The target is the reverse transcriptase zinc-binding domain-containing protein from Brachypodium distachyon.

Target sequence: MTLKTGDDNHCVLCQLRVLEDWQHLFFSCVFSRRIWAFLQIDWCSGPSIDVVVQRTVISFGHPFLFEVVAFACWHIWKQRNGPIFADVAPSFRSWRVAFVHDLSLLKHRFKPGLVTRFTAWLDSLLYDTCNSTVGLVGFNKLL

Starting minibinder: MGYSKEEIVDMAYEVFESYVNSTYLPETAEEDKKELREKIREAIKVAREIGLSDEALSLIEAALDADEEKKEEAERTALIYLFFLFLEYLFNN

Predicted structure:
Amino acid sequence: MTLKTGDDNHCVLCQLRVLEDWQHLFFSCVFSRRIWAFLQIDWCSGPSIDVVVQRTVISFGHPFLFEVVAFACWHIWKQRNGPIFADVAPSFRSWRVAFVHDLSLLKHRFKPGLVTRFTAWLDSLLYDTCNSTVGLVGFNKLL
Amino acid sequence: MGYSKEEIVDMAYEVFESYVNSTYLPETAEEDKKELREKIREAIKVAREIGLSDEALSLIEAALDADEEKKEEAERTALIYLFFLFLEYLFNN
């Protein structure tokens, strides 16, 4: 695993020289918080990870949360690893393209009723991105 | 027993794929649900062998085995929690 090269333990995604641990990488980094805001997923603080996940399952309100979370984290991970091997700067746009591509392929495995619901959900996210400044304003609702 | 990072990623991927199959393919749902449960139990066994929290894994097992009215929500919660446990492991090792 090449998450860290040399002795520099700072996060490569946020460029704020914050010490990187797994919770920072996936949840509290500015880069990752922008992703969760884009997805309209609020990982509200809680006493333990299982409670936080349970609340999120309920509040998300769609049955495809696991798929969304898994692909989001997978592509955050790839964004973290890309600079080390491919000398490619991380970007929200690059993450979104890869994420949407994977989810678009997955929807072909859904039942027809779920496909409609999933497509509406995904299109609403992409429409807001195209027609508004999504940036850091969405992140501030977590703080 | 040592597991490579690639083996852990492959196992997590297999659980994810089995979940998608069991959730969305109604013609084979019974067989796919059985397969998912076996893959989750194998993943929990690996998780214990690599030293992940026994308390967390016991909560995940309880959610999967205590089937009630909210079975799908409990299963989804358990799977996401298990996924996060593996993600933390992969990051730290």
């Amino acid at each position: 695993m090449t998450l860290k090269t040399g002795d520099d333990n700072h996060c490569v995604l946020c460029q704020l020289r914050v010490l990187e641990d797994w919770q920072h990488l996936f949840f509290s980094c500015v880069f990752s918080r922008r992703i969760w805001a884009f997805l309209q997923i609020d990982w509200c603080s809680g006493p333990s990870i299982d409670v936080v996940v349970q609340r999120t399952v309920i509040s998300f309100g769609h049955p495809f949360l696991f798929e969304v979370v898994a692909f989001a984290c997978w592509h955050i991970w790839k964004q973290r690893n890309g600079p080390i091997f491919a000398d490619v700067a991380p970007s929200f746009r690059s993450w979104r393209v890869a994420f949407v591509h994977d989810l678009s392929l997955l929807k072909h495995r859904f039942k027809p009723g779920l496909v409609t619901r999933f497509t509406a959900w995904l299109d609403s996210l992409l429409y807001d991105t195209c027609n508004s400044t999504v940036g850091l304003v969405g992140f501030n609702k977590l703080l | 027993m040592g597991y490579s990072k690639e083996e852990i990623v492959d196992m997590a991927y297999e659980v994810f794929e089995s979940y998608v199959n069991s959730t969305y393919l109604p013609e084979t749902a019974e067989e796919d649900k059985k397969e998912l449960r076996e893959k989750i139990r194998e993943a929990i066994k690996v998780a214990r062998e690599i030293g992940l929290s026994d308390e967390a894994l016991s909560l995940i097992e309880a959610a999967l085995d205590a089937d009630e009215e909210k079975k799908e929500e409990a299963e989804r919660t358990a799977l996401i929690y298990l996924f996060f446990l593996f993600l933390e492991y992969l990051f730290n090792n």

Every structure and outcome described here is a computational prediction, not a measurement.

## Variant 1

Y24K/F83L/E88K changes binder Tyr24 and Glu88, hydrogen-bonded to target Glu67 and Trp22 respectively, and Phe83, which lies against target Phe66, Ala70 and Cys73. The variant ranks far below the starting design, which remains the incumbent. No reliable binding mode emerges; lost aromatic packing and lost hydrogen bonds could both contribute.

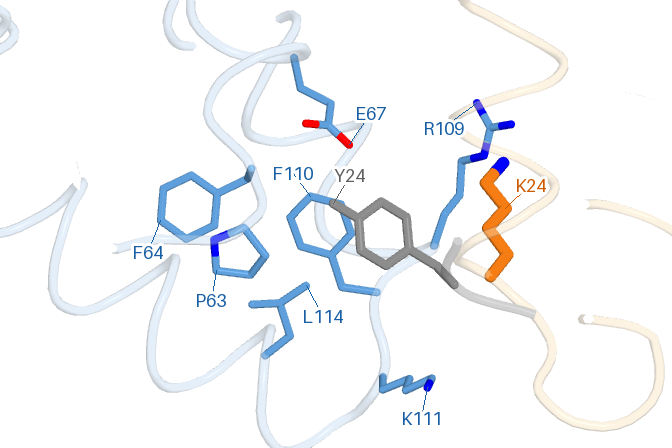
Y24K overlaid on the earlier pose near target Glu67 and Phe110, with the old side chain gray, the new orange and target residues blue. Dashes in these pictures mark polar contacts in a single prediction; a bond that most other predictions lack is treated as absent in the text.

## Variant 2

Y81M/F84P/F91A removes aromatic rings from binder helix 4: Tyr81 meets target Ile49 and Asp50, Phe84 nestles among target Trp22, Phe27, Trp43, Val53 and Val69, and Phe91 covers target Trp22 and Leu25. The calculation strongly disfavors it. The binder cannot be placed reliably, plausibly because hydrophobic surface disappears and proline disrupts the helix.

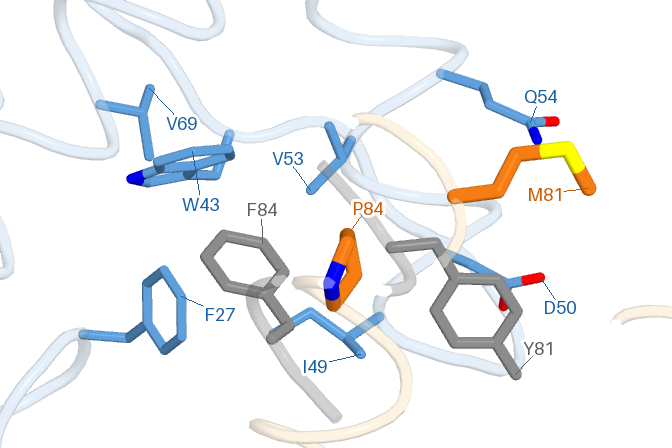
F84P and Y81M with target Phe27, Trp43, Ile49 and Asp50.

## Variant 3

L59N replaces a helix 3 leucine that only grazes target Asp50. It ranks lower than the incumbent. Binder Asn59 has no persistent target contact, while packing shifts elsewhere, so the leucine may help position the binder's own helices.

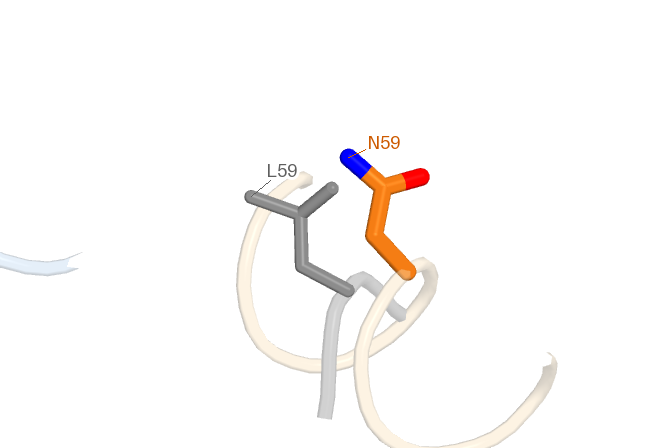
L59N, with the old binder overlaid on the new pose and no target residue near enough to draw.

## Variant 4

F91H alters the ring lying against target Glu20, Asp21, Trp22, Leu25 and Trp77. This underperforms in silico. Histidine gains a hydrogen bond to target Glu20 but loses Leu25, suggesting that the polar contact cannot replace a larger, more hydrophobic ring.

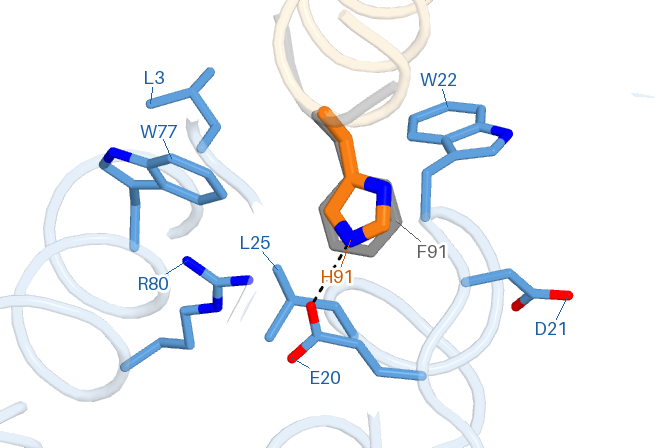
F91H with target Glu20, Trp22, Leu25 and Trp77.

## Variant 5

F16M/Y81F/L90S changes binder Phe16, on helix 1 against target Phe66, Glu67, Ala70 and Phe71, along with binder Tyr81, beside target Ile49 and Asp50, and binder Leu90, which brushes target Trp77. It ranks far lower. The binder shifts, losing its salt bridge and hydrogen bond to target Arg109. The methionine keeps only target Ala70, the phenylalanine only Asp50, and the serine no stable partner; no single change can be blamed.

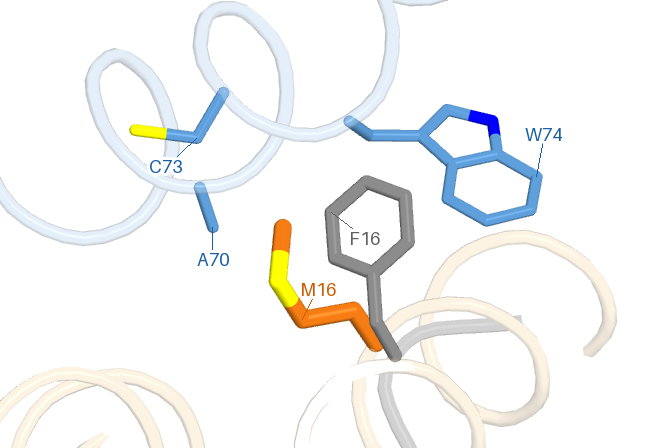
F16M with target Ala70, Cys73 and Trp74, the old binder overlaid on the new pose.

## Variant 6

K5D/F16L/I40L replaces the same Phe16, plus binder Lys5 and Ile40, neither in regular contact with the target. It underperforms badly in silico. The leucine at 16 retains only target Phe66, and binder Glu17 loses its salt bridge to target Arg109, although the changes outside the interface may also matter.

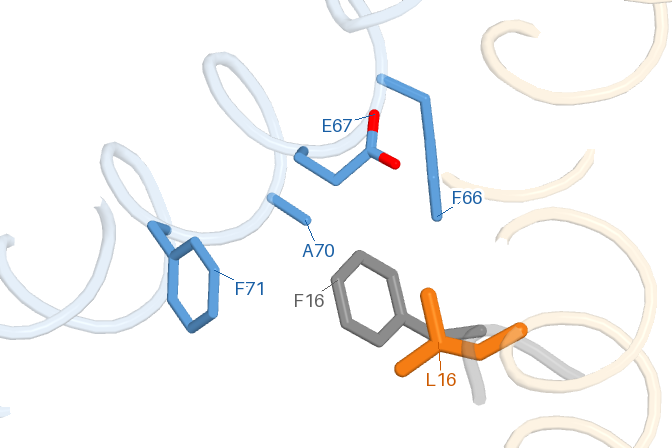
F16L with target Phe66, Glu67, Ala70 and Phe71.

## Variant 7

K5E/E17L/R76F changes binder Lys5, the salt-bridging Glu17, and Arg76, which rests on target Val57 and Pro63. The calculation heavily disfavors the combination. With no dependable pose, contacts cannot explain why.

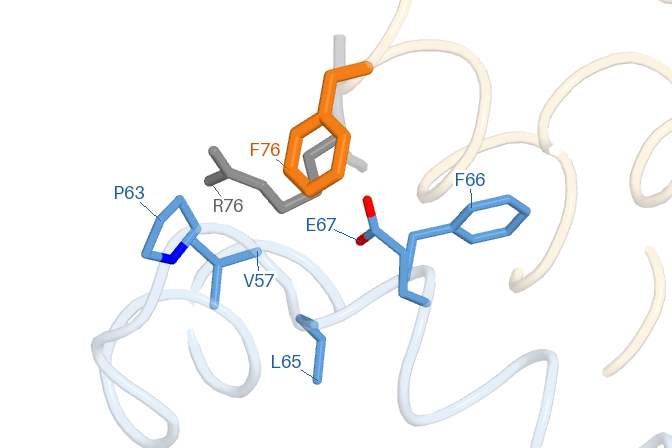
R76F with target Val57, Pro63 and Phe66.

## Variant 8

K5Q neutralizes that helix 1 lysine, which has no lasting target contact. It ranks higher and becomes the incumbent. Binder Gln5 just brushes target Trp77, while binder Glu88 loses its hydrogen bond to target Trp22. These contacts do not account for the gain.

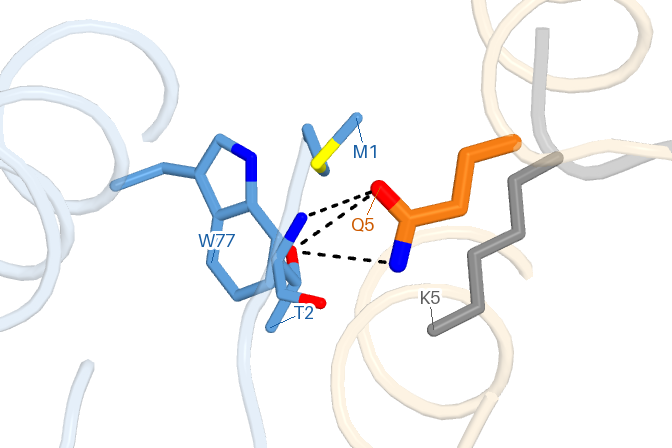
K5Q with target Met1, Thr2 and Trp77.

## Variant 9

F91Y adds a hydroxyl to the ring beside target Glu20, Trp22 and Leu25. The ranking is essentially unchanged, and the incumbent stays. Tyrosine preserves the packing and hydrogen-bonds to the side chain and backbone of target Glu20. The ring seems to matter most, perhaps because the new bonds merely replace bonds to water.

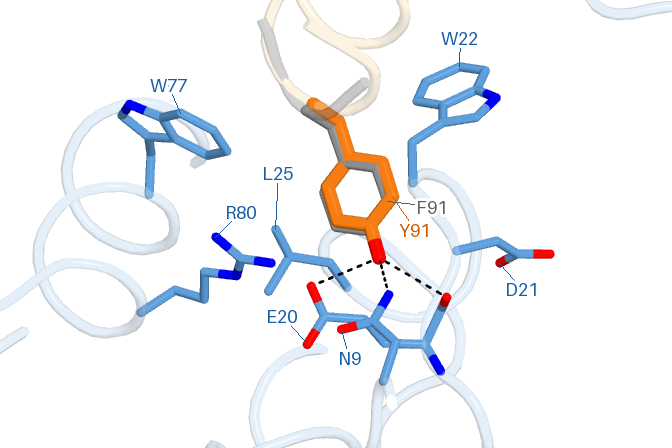
F91Y with target Glu20, Asp21, Trp22 and Leu25.

## Variant 10

F83M/E88D/F91M changes binder Phe83, against target Phe66, Ala70 and Cys73, and binder Glu88 and Phe91, both against target Trp22. It ranks much lower. Positions 88 and 91 keep their partners, while binder Met83 trades target Phe66 for Val69. Flexible methionines may fill these sites less well than flat rings.

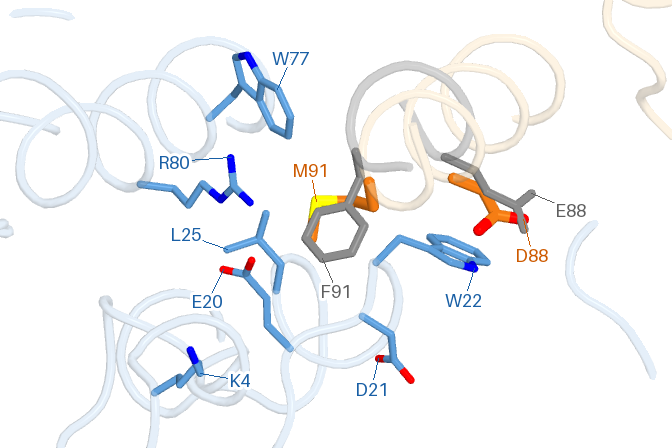
F91M and E88D with target Glu20, Trp22 and Leu25.

## Variant 11

F16Y/F84L/L90M alters binder Phe16 beside target Phe66, binder Phe84 in the aromatic pocket, and binder Leu90, now resting on target Trp77. The calculation disfavors it. The tyrosine hydrogen-bonds to target Glu67, but the methionine leaves Trp77, and the leucine loses target Trp22, Val53 and Val69. An underfilled pocket is one plausible cause.

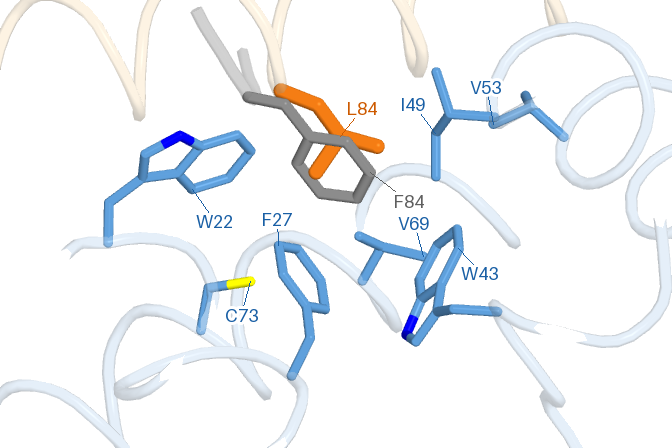
F84L with target Trp22, Phe27, Trp43 and Ile49.

## Variant 12

L59G/E73Q/L87K replaces binder Leu59, Glu73 and Leu87, which respectively graze target Asp50, touch Val57, and lie against Phe26 and Cys73. The variant ranks far lower. No credible pose is found; lysine probably suits the nonpolar site poorly, and glycine may weaken helix 3.

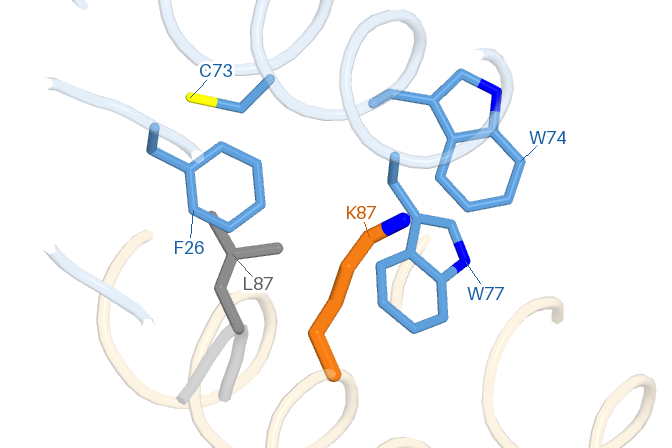
L87K with target Phe26, Cys73, Trp74 and Trp77.

## Variant 13

F16Y/T28I/L52K changes the ring against target Phe66, Glu67, Ala70 and Phe71, plus binder Thr28 in a loop and Leu52 in helix 3, neither with a stable target partner. It outperforms the incumbent in silico, and all three changes join K5Q.

None of the new side chains holds a target contact. Instead, binder Tyr19 gains a hydrogen bond to target Glu67, and the backbone of binder Asn21 gains one to target Lys111, while binder Glu17 loses its salt bridge. The benefit appears indirect and cannot be assigned to one change.

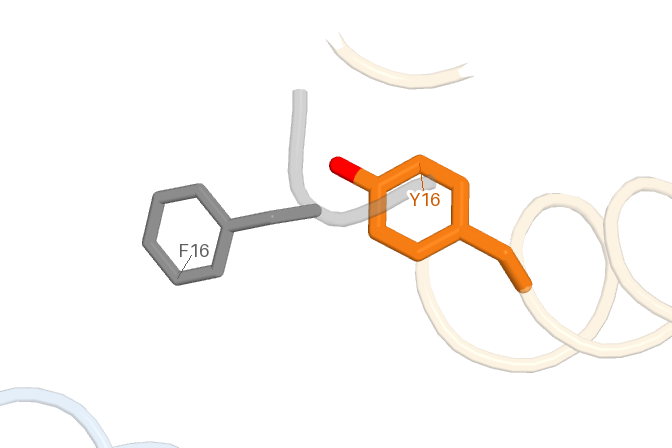
F16Y, with the old binder overlaid on the new pose and no target residue near enough to draw.

## Variant 14

L90I swaps the leucine on target Trp77 for its isomer. The calculation has no clear preference, so leucine stays. Isoleucine keeps the contact, suggesting some tolerance of shape here.

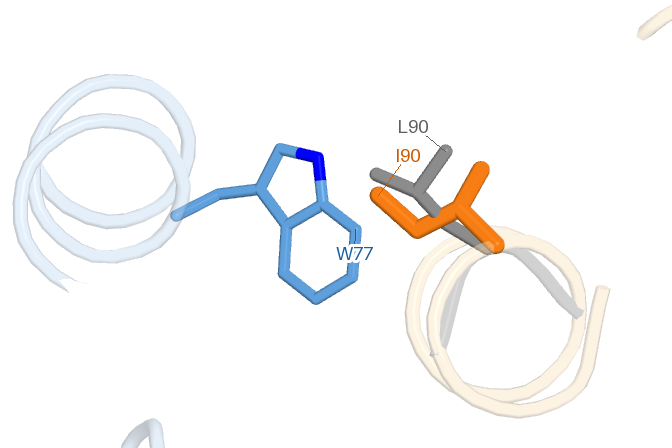
L90I with target Trp77.

## Variant 15

F83M/E88P/L90R changes binder Phe83, now on target Val69, Ala70 and Cys73, binder Glu88, again hydrogen-bonded to target Trp22, and the leucine on target Trp77. It underperforms severely in silico. The binder moves, the methionine misses target Cys73, and the arginine only skims Trp74. Proline cannot donate or mimic the glutamate's side-chain interaction and may distort helix 4.

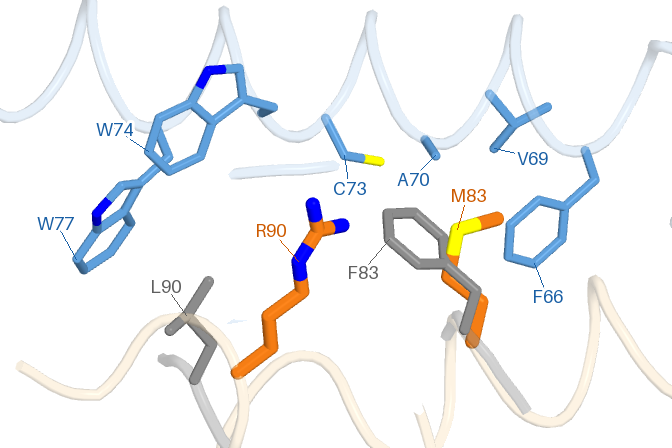
F83M and L90R with target Val69, Cys73, Trp74 and Trp77.

## Variant 16

Y19F/Y24F/L59I strips the hydroxyls from the binder tyrosines hydrogen-bonded to target Glu67 and alters the leucine now against target Asp50. This ranks far lower. Binder Phe24 still packs, but Phe19 scarcely reaches the target, Ile59 loses contact, and backbone hydrogen bonds with target Lys111 vanish. The hydroxyls may hold this segment in place, though L59I could contribute to the loss.

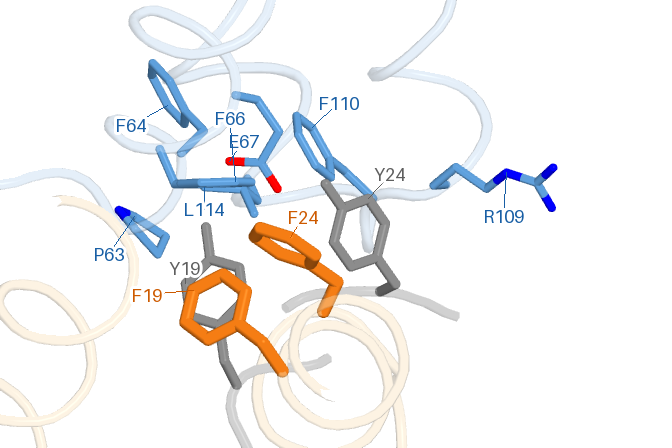
Y24F and Y19F with target Pro63, Glu67 and Phe110.

## Variant 17

L59F/T77S/L87F changes binder Leu59 on target Asp50, binder Thr77 on target Gln54, and binder Leu87 on target Trp22, Phe26 and Cys73. It is disfavored by the calculation. The ring at 59 adds target Gln54, the serine makes only glancing contacts, and the ring at 87 trades target Trp22 for Trp77. Either added bulk or the lost threonine methyl could be responsible.

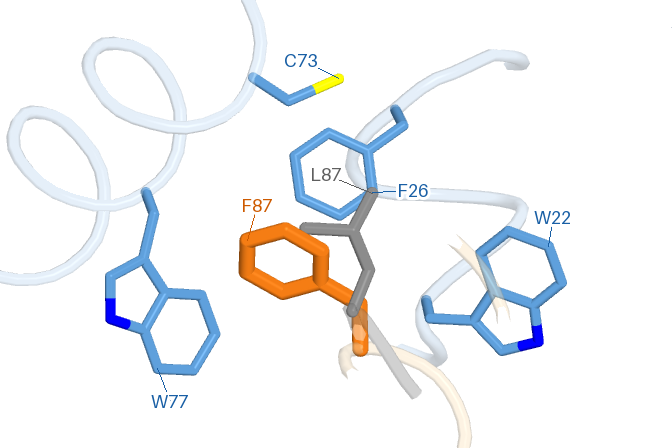
L87F with target Trp22, Phe26, Cys73 and Trp77.

## Variant 18

E55Q/E73Q/F91Y neutralizes binder Glu55, close to the like-charged target Asp50, and binder Glu73, which skims target Val57 and Ile58, and modifies the ring beside target Glu20. It ranks about level and is not kept. The glutamines preserve their contacts and tyrosine again bonds to target Glu20, so easing the apparent repulsion brings no evident gain.

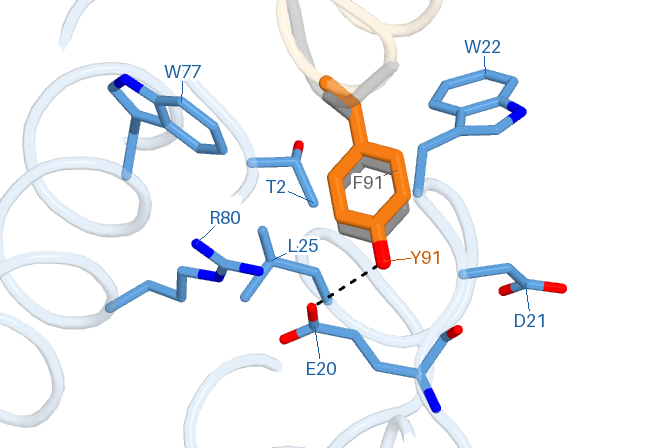
F91Y with target Glu20, Asp21, Trp22 and Leu25.

## Variant 19

F84H changes only the ring enclosed by target Trp22, Phe27, Trp43, Ile49, Val53 and Val69. The calculation strongly disfavors it. No reliable pose remains, probably because burying polar ring nitrogens in this hydrophobic pocket is costly.

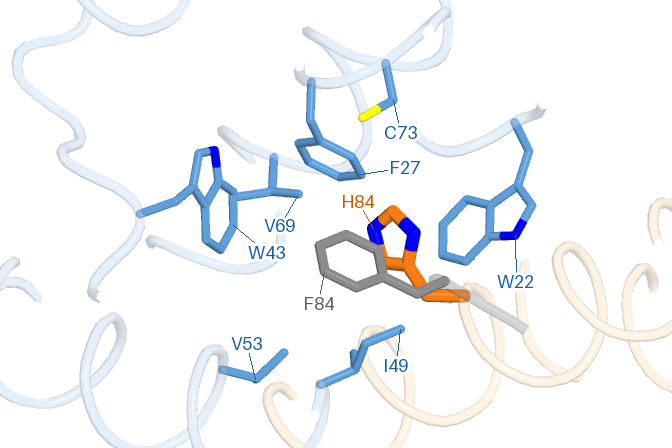
F84H overlaid on the earlier pose, with target Trp22, Phe27, Trp43 and Val69.

## What the predictions favor

The best design overall is variant 13, carrying K5Q/F16Y/T28I/L52K, and it ranks far higher than the start.

Final sequence: MGYSQEEIVDMAYEVYESYVNSTYLPEIAEEDKKELREKIREAIKVAREIGKSDEALSLIEAALDADEEKKEEAERTALIYLFFLFLEYLFNN

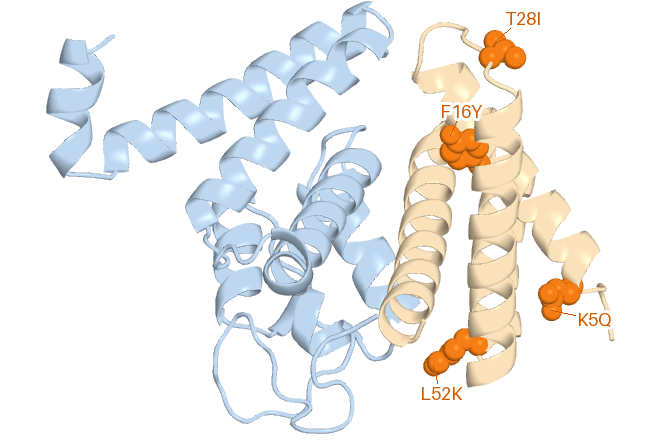
The final complex, with the target pale blue, the binder pale orange and side chains that differ from the start as orange spheres.

The predictions favor a hydrophobic face on binder helix 4, comprising Leu79, Ile80, Phe83, Phe84, Leu87 and Phe91. The clearest preference is for phenylalanine at 84, in the pocket around target Trp22, Phe27 and Trp43. Binder position 91 accepts phenylalanine or tyrosine, and 90 leucine or isoleucine.

Alongside this face, the favored model has binder Tyr19 and Tyr24 hydrogen-bonding to target Glu67, nearby binder backbone pairing with target Arg109 and Lys111, and binder Glu27 forming a salt bridge with target Arg109. The gains come from new side chains with little or no target contact, so peripheral positions deserve attention too.

The calculations argue against histidine at binder positions 84 or 91 and asparagine at 59. Less certainly, because these changes come in combinations, they also discourage proline in helix 4, positive charge at 87 or 90, nonaromatic residues at 83 or 84, and removing the hydroxyls at 19 and 24.